User: The target is antibiotic biosynthesis monooxygenase from Streptomycetaceae.

Target sequence: MIRTALDMHVREGCTDAFERTWRDAAEVASRYPGSIGQTMLRGAGDPLRYTITADWETAEHLARYQRSEDRQALSAALDQLRDSATKTLFEVVAHIASPAPSETSPTEKGTAPR

Starting nanobody, numbered sequentially: EVQLVESGGGLVQPGGSLTLSCAASGFTVSSVLLAWYRQAPGKKRELVAFINRSGISVYMDSVKGRFTISRDNAKNSVYLQMNSLRAEDTAVYYCAALDVSTAKRSWGQGTLVTVSS

Backbone model:
């Protein structure tokens, strides 16, 4: 699983337009083969700092999307609303989810067999 | 059913202006991403202009400052205002809609623009 992280500074007064434009881009991306999901994060101490993460099954799936006209047009629209962007690529090597509450029967919680 | 119908093409002299219109039915233009493409004889179809649901527009470099894409929700239509037309702008122009929920693109049938002295 490949994860991209895009860190950026959104222009003052543009955050509403940026978030709506990103939702369009993310929804289109979610229909491409190998898309797992995307998340938009806003800086807790800086409301103009955003991080967008995207998870893809393989690097080839990501590359096919990155070459698309859809991605190019939507990314260009986002660029009009932000001052900077820094992209980092990761391979996801581990993920540990917390156990679901009330998962247990006859036990109360935890990793009991289901 | 989704339909897009272009109009407003024709013959125009270099330096002239033309407005292309695209009437939509079966969906609202505010709910999709809208674009104009063009295809000159012997060339591949290329993106000319794009407008998202928030009104942000993107243009190919050769048309920046001359062309303007716009949307009219009341008329359920999208427009391409073309100014300072040049011979190299001669092409069939296509309206396109991209549904963000399906990533499916719908096409109009095209309207011919000829720029000739």
């Amino acid at each position: 699983m490949i994860r991209t992280a895009l860190d950026m500074h959104v222009r003052e007064g543009c955050t509403d337009a940026f978030e709506r434009t990103w939702r369009d881009a993310a929804e289109v991306a979610s229909r491409y083969p190998g898309s797992i999901g995307q998340t938009m994060l806003r800086g807790a101490g800086d409301p103009l700092r955003y991080t967008i993460t995207a998870d893809w099954e393989t690097a080839e799936h990501l590359a096919r999307y990155q070459r698309s006209e859809d991605r190019q047009a939507l990314s260009a629209a986002l660029d009009q609303l932000r001052d900077s962007a820094t992209k980092t690529l990761f391979e996801v090597v581990a993920h540990i989810a917390s156990p679901a509450p009330s998962e247990t029967s006859p036990t109360e919680k935890g990793t009991a067999p289901r | 059913e989704v339909q897009l119908v272009e109009s407003g093409g024709g013959l125009v002299q270099p330096g002239g202006s033309l407005t292309l219109s695209c009437a939509a039915s079966g969906f609202t233009v505010s709910s999709v991403l809208l674009a104009w493409y063009r295809q000159a004889p012997g060339k591949k179809r290329e993106l000319v202009a794009f407008i998202n649901r928030s009104g942000i527009s993107v243009y190919m470099d050769s048309v920046k400052g001359r062309f303007t894409i716009s949307r009219d929700n009341a008329k359920n239509s999208v427009y391409l205002q073309m100014n300072s037309l040049r011979a190299e702008d001669t092409a069939v122009y296509y309206c396109a809609a991209l549904d963000v929920s399906t990533a499916k693109r719908s096409w109009g049938q095209g309207t011919l623009v000829t720029v000739s002295s």

Reply: All structures and binding outcomes here come from prediction rather than measurement.

User: What happens with arginine in place of the binder's Ser57 and leucine in place of Ala103?

Reply: Predicted binding is reduced. Leu103 adds the target's Val28 and Tyr32 to alanine's contact with Arg31, but position 57 loses its backbone hydrogen bond to target Gln80. The starting design remains the template.

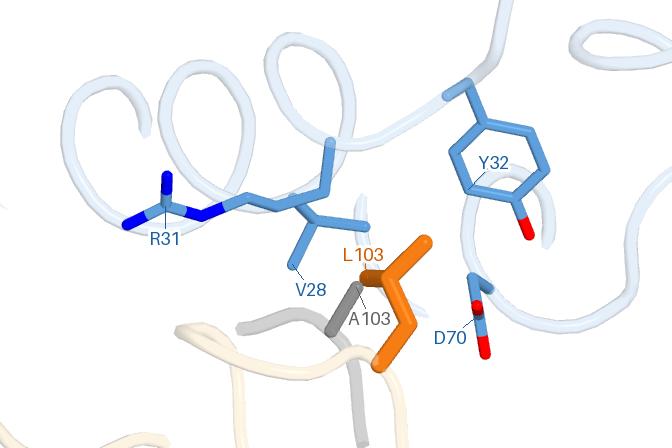
Leucine in place of Ala103 near target Val28, Arg31 and Tyr32, with the old side chain gray, the new one orange and target residues blue. These views use one predicted model apiece and draw its polar contacts as dashes; the description keeps to bonds found in a majority of the models.

User: What about leucine in place of Ile56, with threonine in place of both Ser57 and Arg105?

Reply: Predicted affinity decreases. Ile56 lies against target Ala77, Gln80 and Leu81, whereas leucine keeps only Leu81. The backbone bond to Gln80 also goes, and Thr105 offers target Asp70 a hydrogen bond instead of a salt bridge.

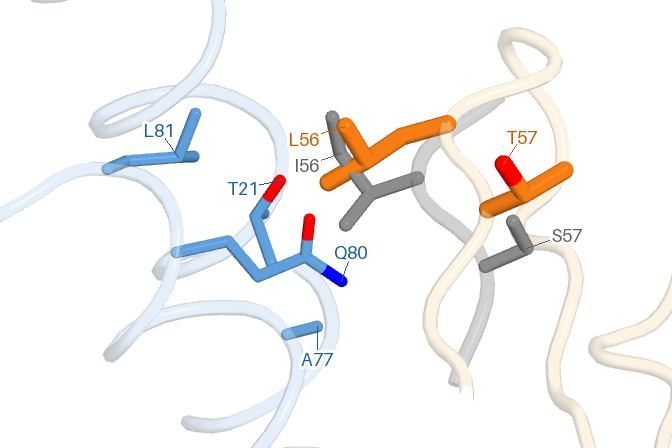
Leucine in place of Ile56 and threonine in place of Ser57, beside target Ala77, Gln80 and Leu81.

User: And tyrosine in place of both Arg53 and Val100?

Reply: This is predicted to be very harmful. In the template, Arg53 pairs with target Asp24, and Val100 touches target Asp24, Glu27 and Val28. The variant has no reliable pose, so blaming the lost charge is only an inference.

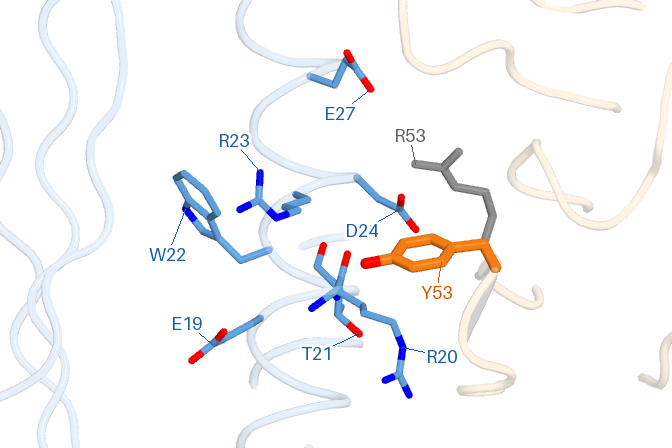
Tyrosine in place of Arg53, overlaid on the template's pose near target Arg20, Asp24 and Glu27.

User: How about glutamate in place of Arg53 and asparagine in place of Arg105?

Reply: Predicted affinity decreases sharply, and the binder cannot be placed confidently. The arginines that pair with target Asp24 and Asp70 are both gone, and glutamate may repel Asp24.

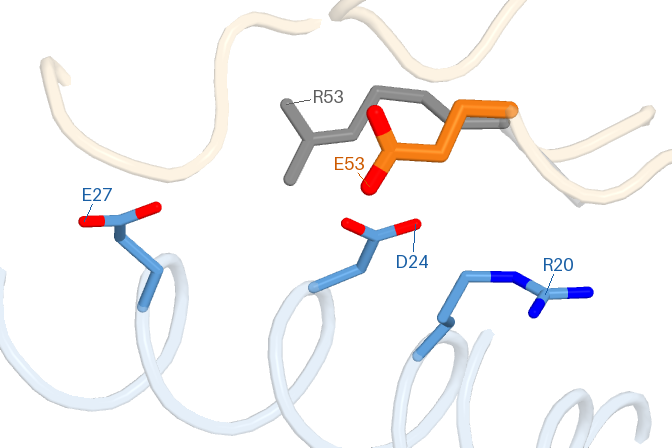
Glutamate in place of Arg53, overlaid on the template's pose near target Arg20, Asp24 and Glu27.

User: What does aspartate in place of Ser54 do, with glutamate in place of Asp99?

Reply: Predicted binding is improved, and this variant becomes the template. Serine's hydrogen bond to target Arg20 gives way to packing and a salt bridge. Position 99 has no steady target contact either way, so Asp54 is the likelier cause, though neither substitution is isolated.

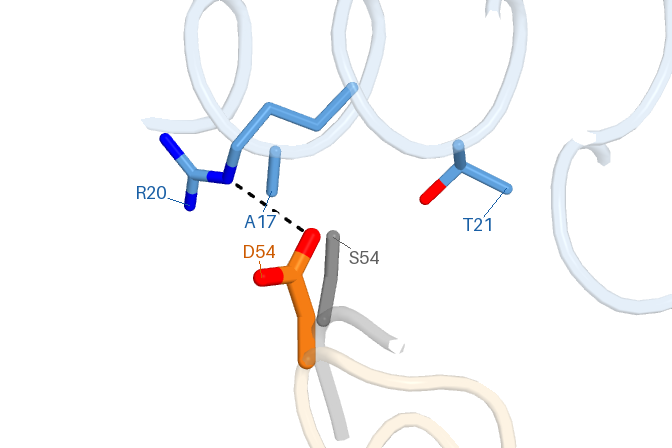
Aspartate in place of Ser54, beside target Ala17, Arg20 and Thr21.

User: Valine in place of Ile56 and isoleucine in place of Val100?

Reply: The pair is predicted to be harmful. The shorter Val56 retains target Leu81 but lets go of Ala77 and Gln80, and binder Ser57 loses its backbone bond. Ile100 reaches no new partners with its extra carbon.

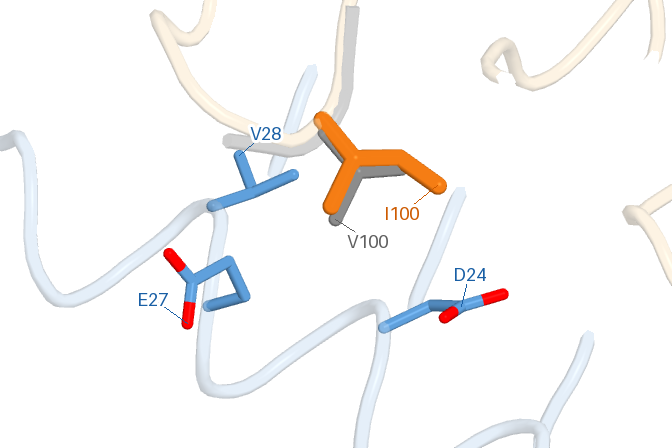
Isoleucine in place of Val100, beside target Asp24, Glu27 and Val28.

User: What about serine in place of Asp54, isoleucine in place of Leu98 and tyrosine in place of Arg105?

Reply: Predicted binding is greatly reduced, with no dependable pose. The charges facing target Arg20 and Asp70 are removed, and the side chain against target Val28 and Asp70 changes shape. Any of these could contribute.

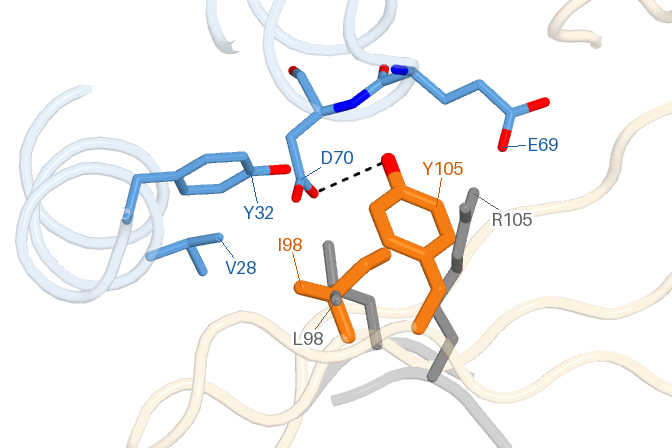
Tyrosine in place of Arg105 and isoleucine in place of Leu98, near target Val28, Glu69 and Asp70.

User: And tryptophan in place of Asp54, with asparagine in place of Arg105?

Reply: Predicted binding is essentially unchanged, so the template stays. Both positions lose salt bridges, but Trp54 rests on target Arg20 and Asp24, and Asn105 hydrogen-bonds to target Asp70. A new bridge from binder Arg45 to target Glu69 may also compensate.

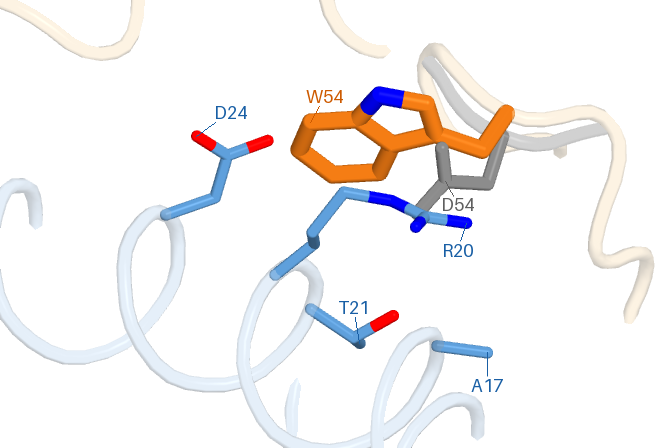
Tryptophan in place of Asp54, beside target Arg20 and Asp24.

User: How does valine in place of Phe50 fare with tryptophan in place of Leu98?

Reply: They are predicted to be harmless, but are not kept. Position 50 trades target Ala73 and Leu74 for Ala77. Trp98 keeps target Val28, reaches Ala73 and hydrogen-bonds to Asp70, perhaps offsetting contacts lost at binder positions 56 to 58.

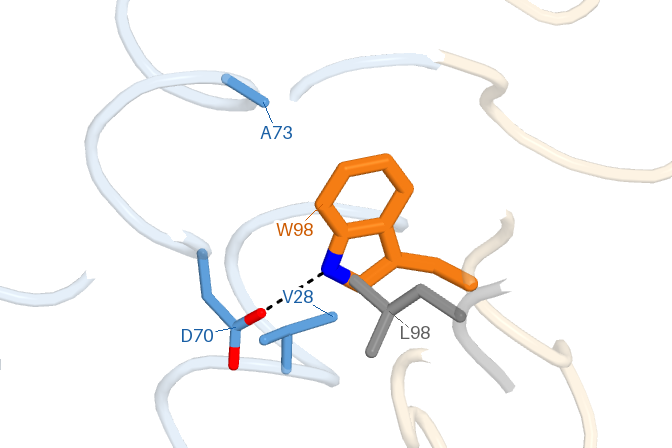
Tryptophan in place of Leu98, beside target Val28, Asp70 and Ala73.

User: Valine in place of Asp54 and lysine in place of Arg105?

Reply: Predicted affinity increases, making this the template. Val54 still leans on target Arg20, without a salt bridge, while Lys105 bridges both Glu69 and Asp70 of the target. Engaging both acids may outweigh the lost charge pair.

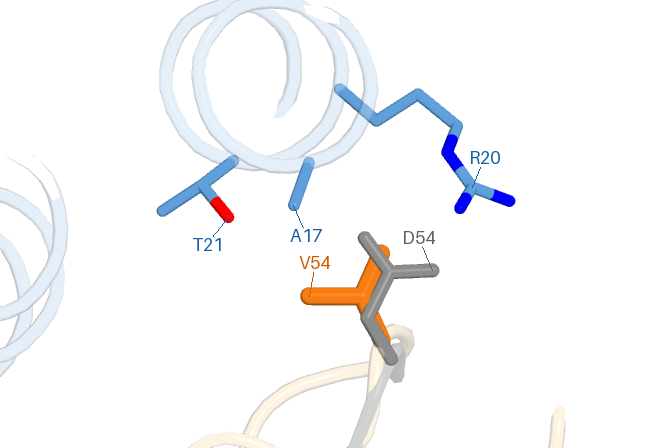
Valine in place of Asp54, beside target Ala17, Arg20 and Thr21.

User: What about histidine in place of Arg53 and leucine in place of Val58?

Reply: Predicted binding is strongly reduced. Histidine, shorter and mostly neutral, hardly reaches target Asp24, so the salt bridge disappears. Leu58 keeps target Ala76 but loses Ala77.

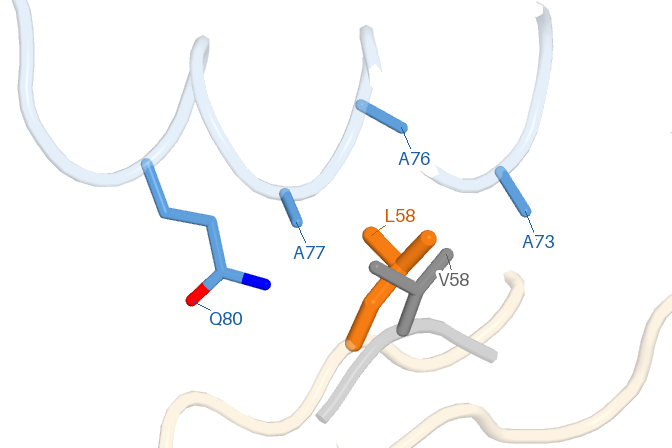
Leucine in place of Val58, beside target Ala76 and Ala77.

User: And glutamate in place of Ser31, leucine in place of Val32 and valine in place of Ile56?

Reply: Predicted affinity is about the same, and the template stands. Binder positions 31 and 32 make no lasting target contact before or after. Here Val56 keeps all of isoleucine's partners, although binder Ser57 loses its backbone bond.

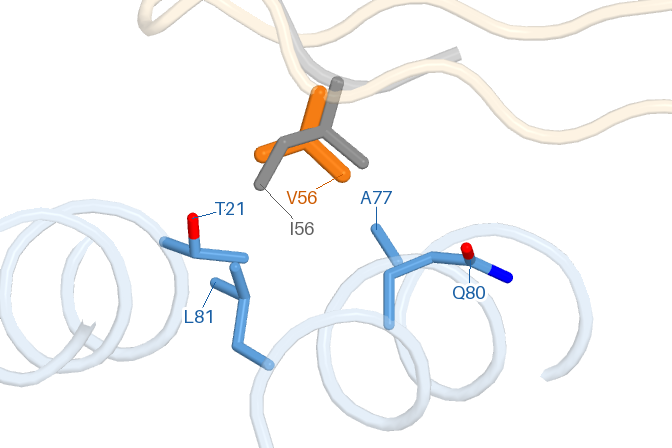
Valine in place of Ile56, beside target Ala77, Gln80 and Leu81.

User: Tyrosine in place of Phe50 and threonine in place of Asn52?

Reply: This variant is predicted to be harmless, and is not carried forward. Tyr50 touches target Leu74 as well as Ala73, which may balance the loss of Asn52's hydrogen bond to target Thr21.

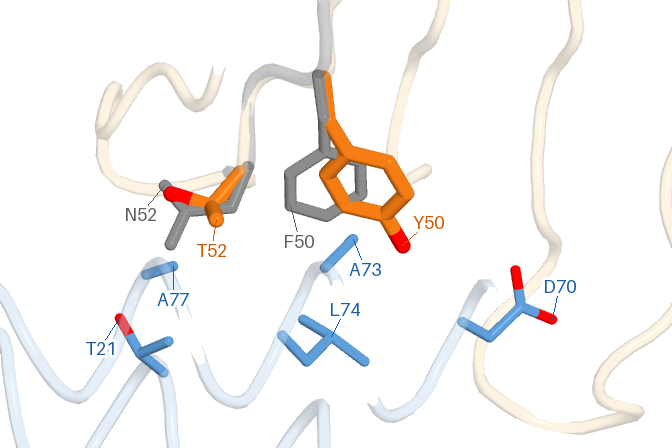
Tyrosine in place of Phe50 and threonine in place of Asn52, near target Thr21, Ala73 and Leu74.

User: What happens with methionine in place of Phe50 and phenylalanine in place of Ile56?

Reply: Predicted affinity decreases steeply. Met50 adds target Leu74, but Phe56 loses target Ala77 and Gln80, and binder Ser57's backbone bond breaks. A ring at 56 may be too bulky against this helix.

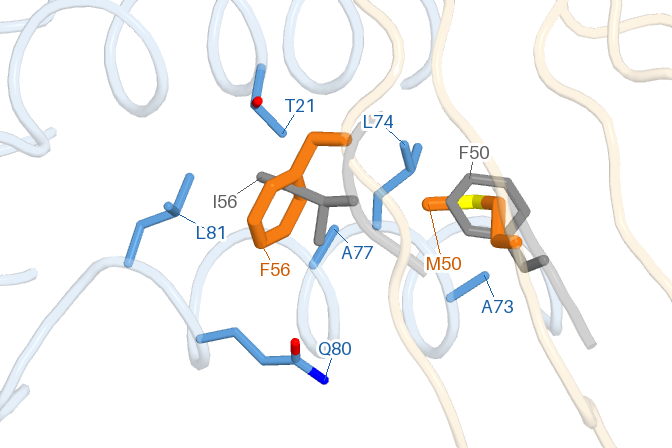
Phenylalanine in place of Ile56 and methionine in place of Phe50, near target Leu74, Ala77, Gln80 and Leu81.

User: How about tyrosine in place of Val54 and threonine in place of Leu98?

Reply: Together they are predicted to be harmful. Tyr54 gains packing and a hydrogen bond with target Asp24, but the small, polar Thr98 only grazes target Val28 and Asp70. Losing leucine's packing there plausibly costs more.

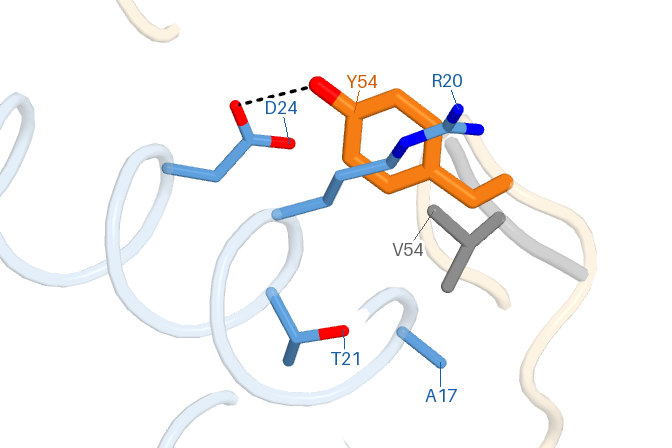
Tyrosine in place of Val54, beside target Arg20 and Asp24.

User: Tryptophan in place of Ile56 and tyrosine in place of Leu98?

Reply: Predicted binding is severely reduced, leaving no trustworthy pose to inspect. Since an earlier variant tolerates tryptophan at 98, crowding where Ile56 meets target Ala77, Gln80 and Leu81 seems the likelier cause.

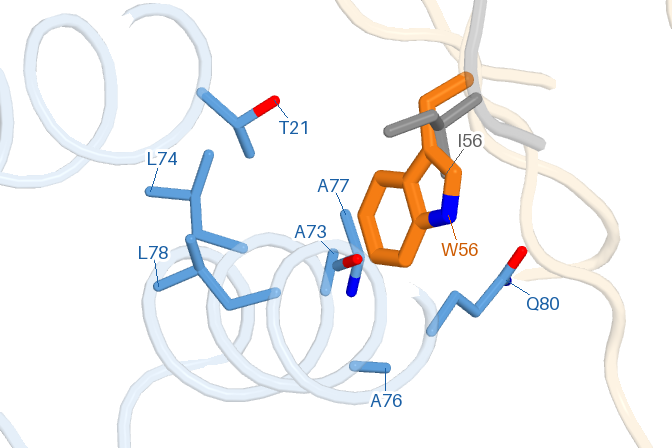
Tryptophan in place of Ile56, overlaid on the template's pose near target Thr21, Ala77 and Gln80.

User: What about proline in place of Thr28, valine in place of Ile56 and leucine in place of Ser57?

Reply: The combination is predicted to be helpful and becomes the template. Val56 retains target Ala77, Gln80 and Leu81, Leu57 lacks the backbone bond, and binder position 28 still has no steady contact. Binder Leu47 and Phe50 gain target Ala73 and Ala77, respectively, but they also do so in an earlier harmless variant, so the contacts do not explain the gain.

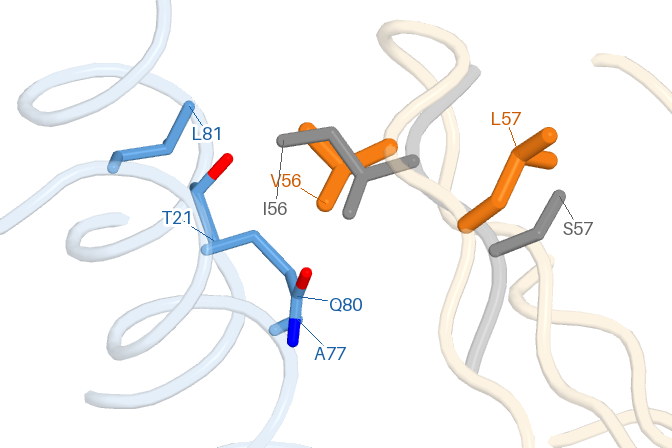
Valine in place of Ile56 and leucine in place of Ser57, beside target Ala77, Gln80 and Leu81.

User: And tyrosine in place of Arg53, with asparagine in place of Lys105?

Reply: Predicted affinity decreases greatly, and no convincing pose emerges. Neither neutral side chain can supply the template's salt bridges to target Asp24, Glu69 and Asp70.

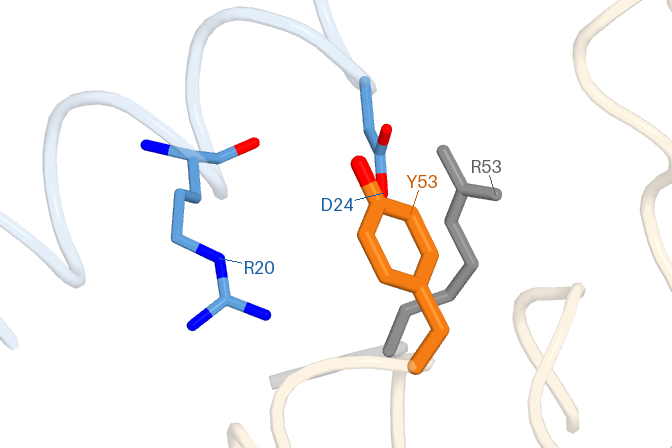
Tyrosine in place of Arg53, overlaid on the template's pose near target Arg20 and Asp24.

User: Phenylalanine in place of Leu33 and isoleucine in place of Val56?

Reply: This is predicted to be very harmful. Phe33 presses on target Asp24 and Leu74, which leucine only brushes, and binder Phe50 loses target Ala77. Ile56 keeps valine's partners and serves in earlier templates, so crowding by Phe33 is the more plausible explanation.

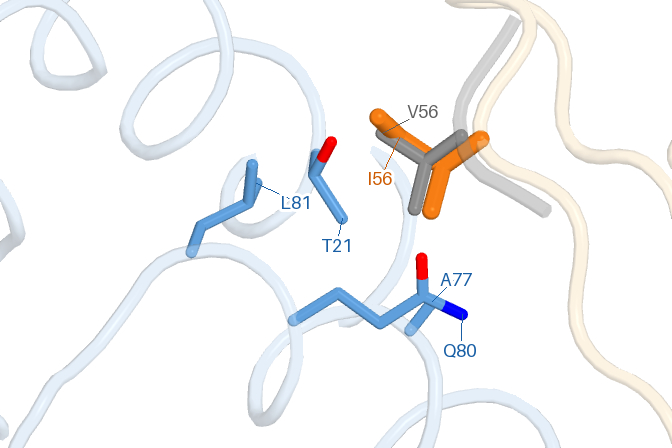
Isoleucine in place of Val56, beside target Ala77, Gln80 and Leu81.

User: Which design is best overall, and what does this target want?

Reply: The best carries Pro28, Val54, Val56, Leu57, Glu99 and Lys105, and its predicted binding is greatly improved over the start: EVQLVESGGGLVQPGGSLTLSCAASGFPVSSVLLAWYRQAPGKKRELVAFINRVGVLVYMDSVKGRFTISRDNAKNSVYLQMNSLRAEDTAVYYCAALEVSTAKKSWGQGTLVTVSS

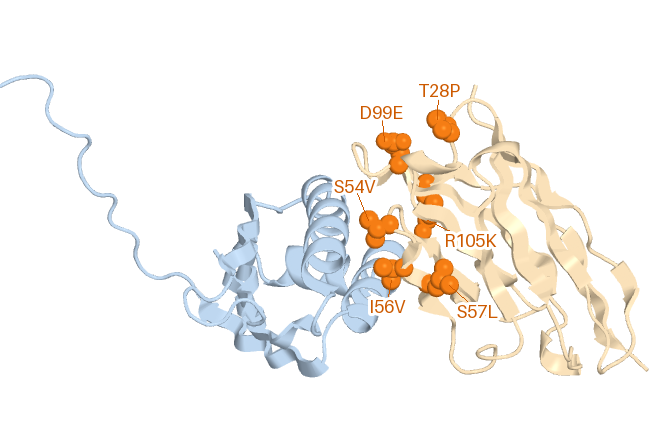
The final complex, with the target pale blue, the binder pale orange and side chains that differ from the start as orange spheres.

The predictions favor positive charges facing the target's acids: binder Arg53 against Asp24, Lys105 against Glu69 and Asp70, and framework Arg45 against Glu69. Every variant lacking Arg53 fares far worse, whereas one tolerates a neutral residue at 105.

They also favor compact hydrophobic side chains at 56 and 58 along target Ala76 to Leu81, a substantial one such as leucine at 98 against target Val28, and Phe50 or Tyr50 on target Ala73. Binder Val100 and Ala103 cover the target helix from Asp24 to Arg31. Position 54, facing target Arg20, accepts varied chemistry.

Besides replacing Arg53, the predictions argue against aromatic rings at binder positions 33 and 56 and a small polar residue at 98. Because every variant combines substitutions, these preferences remain inferences.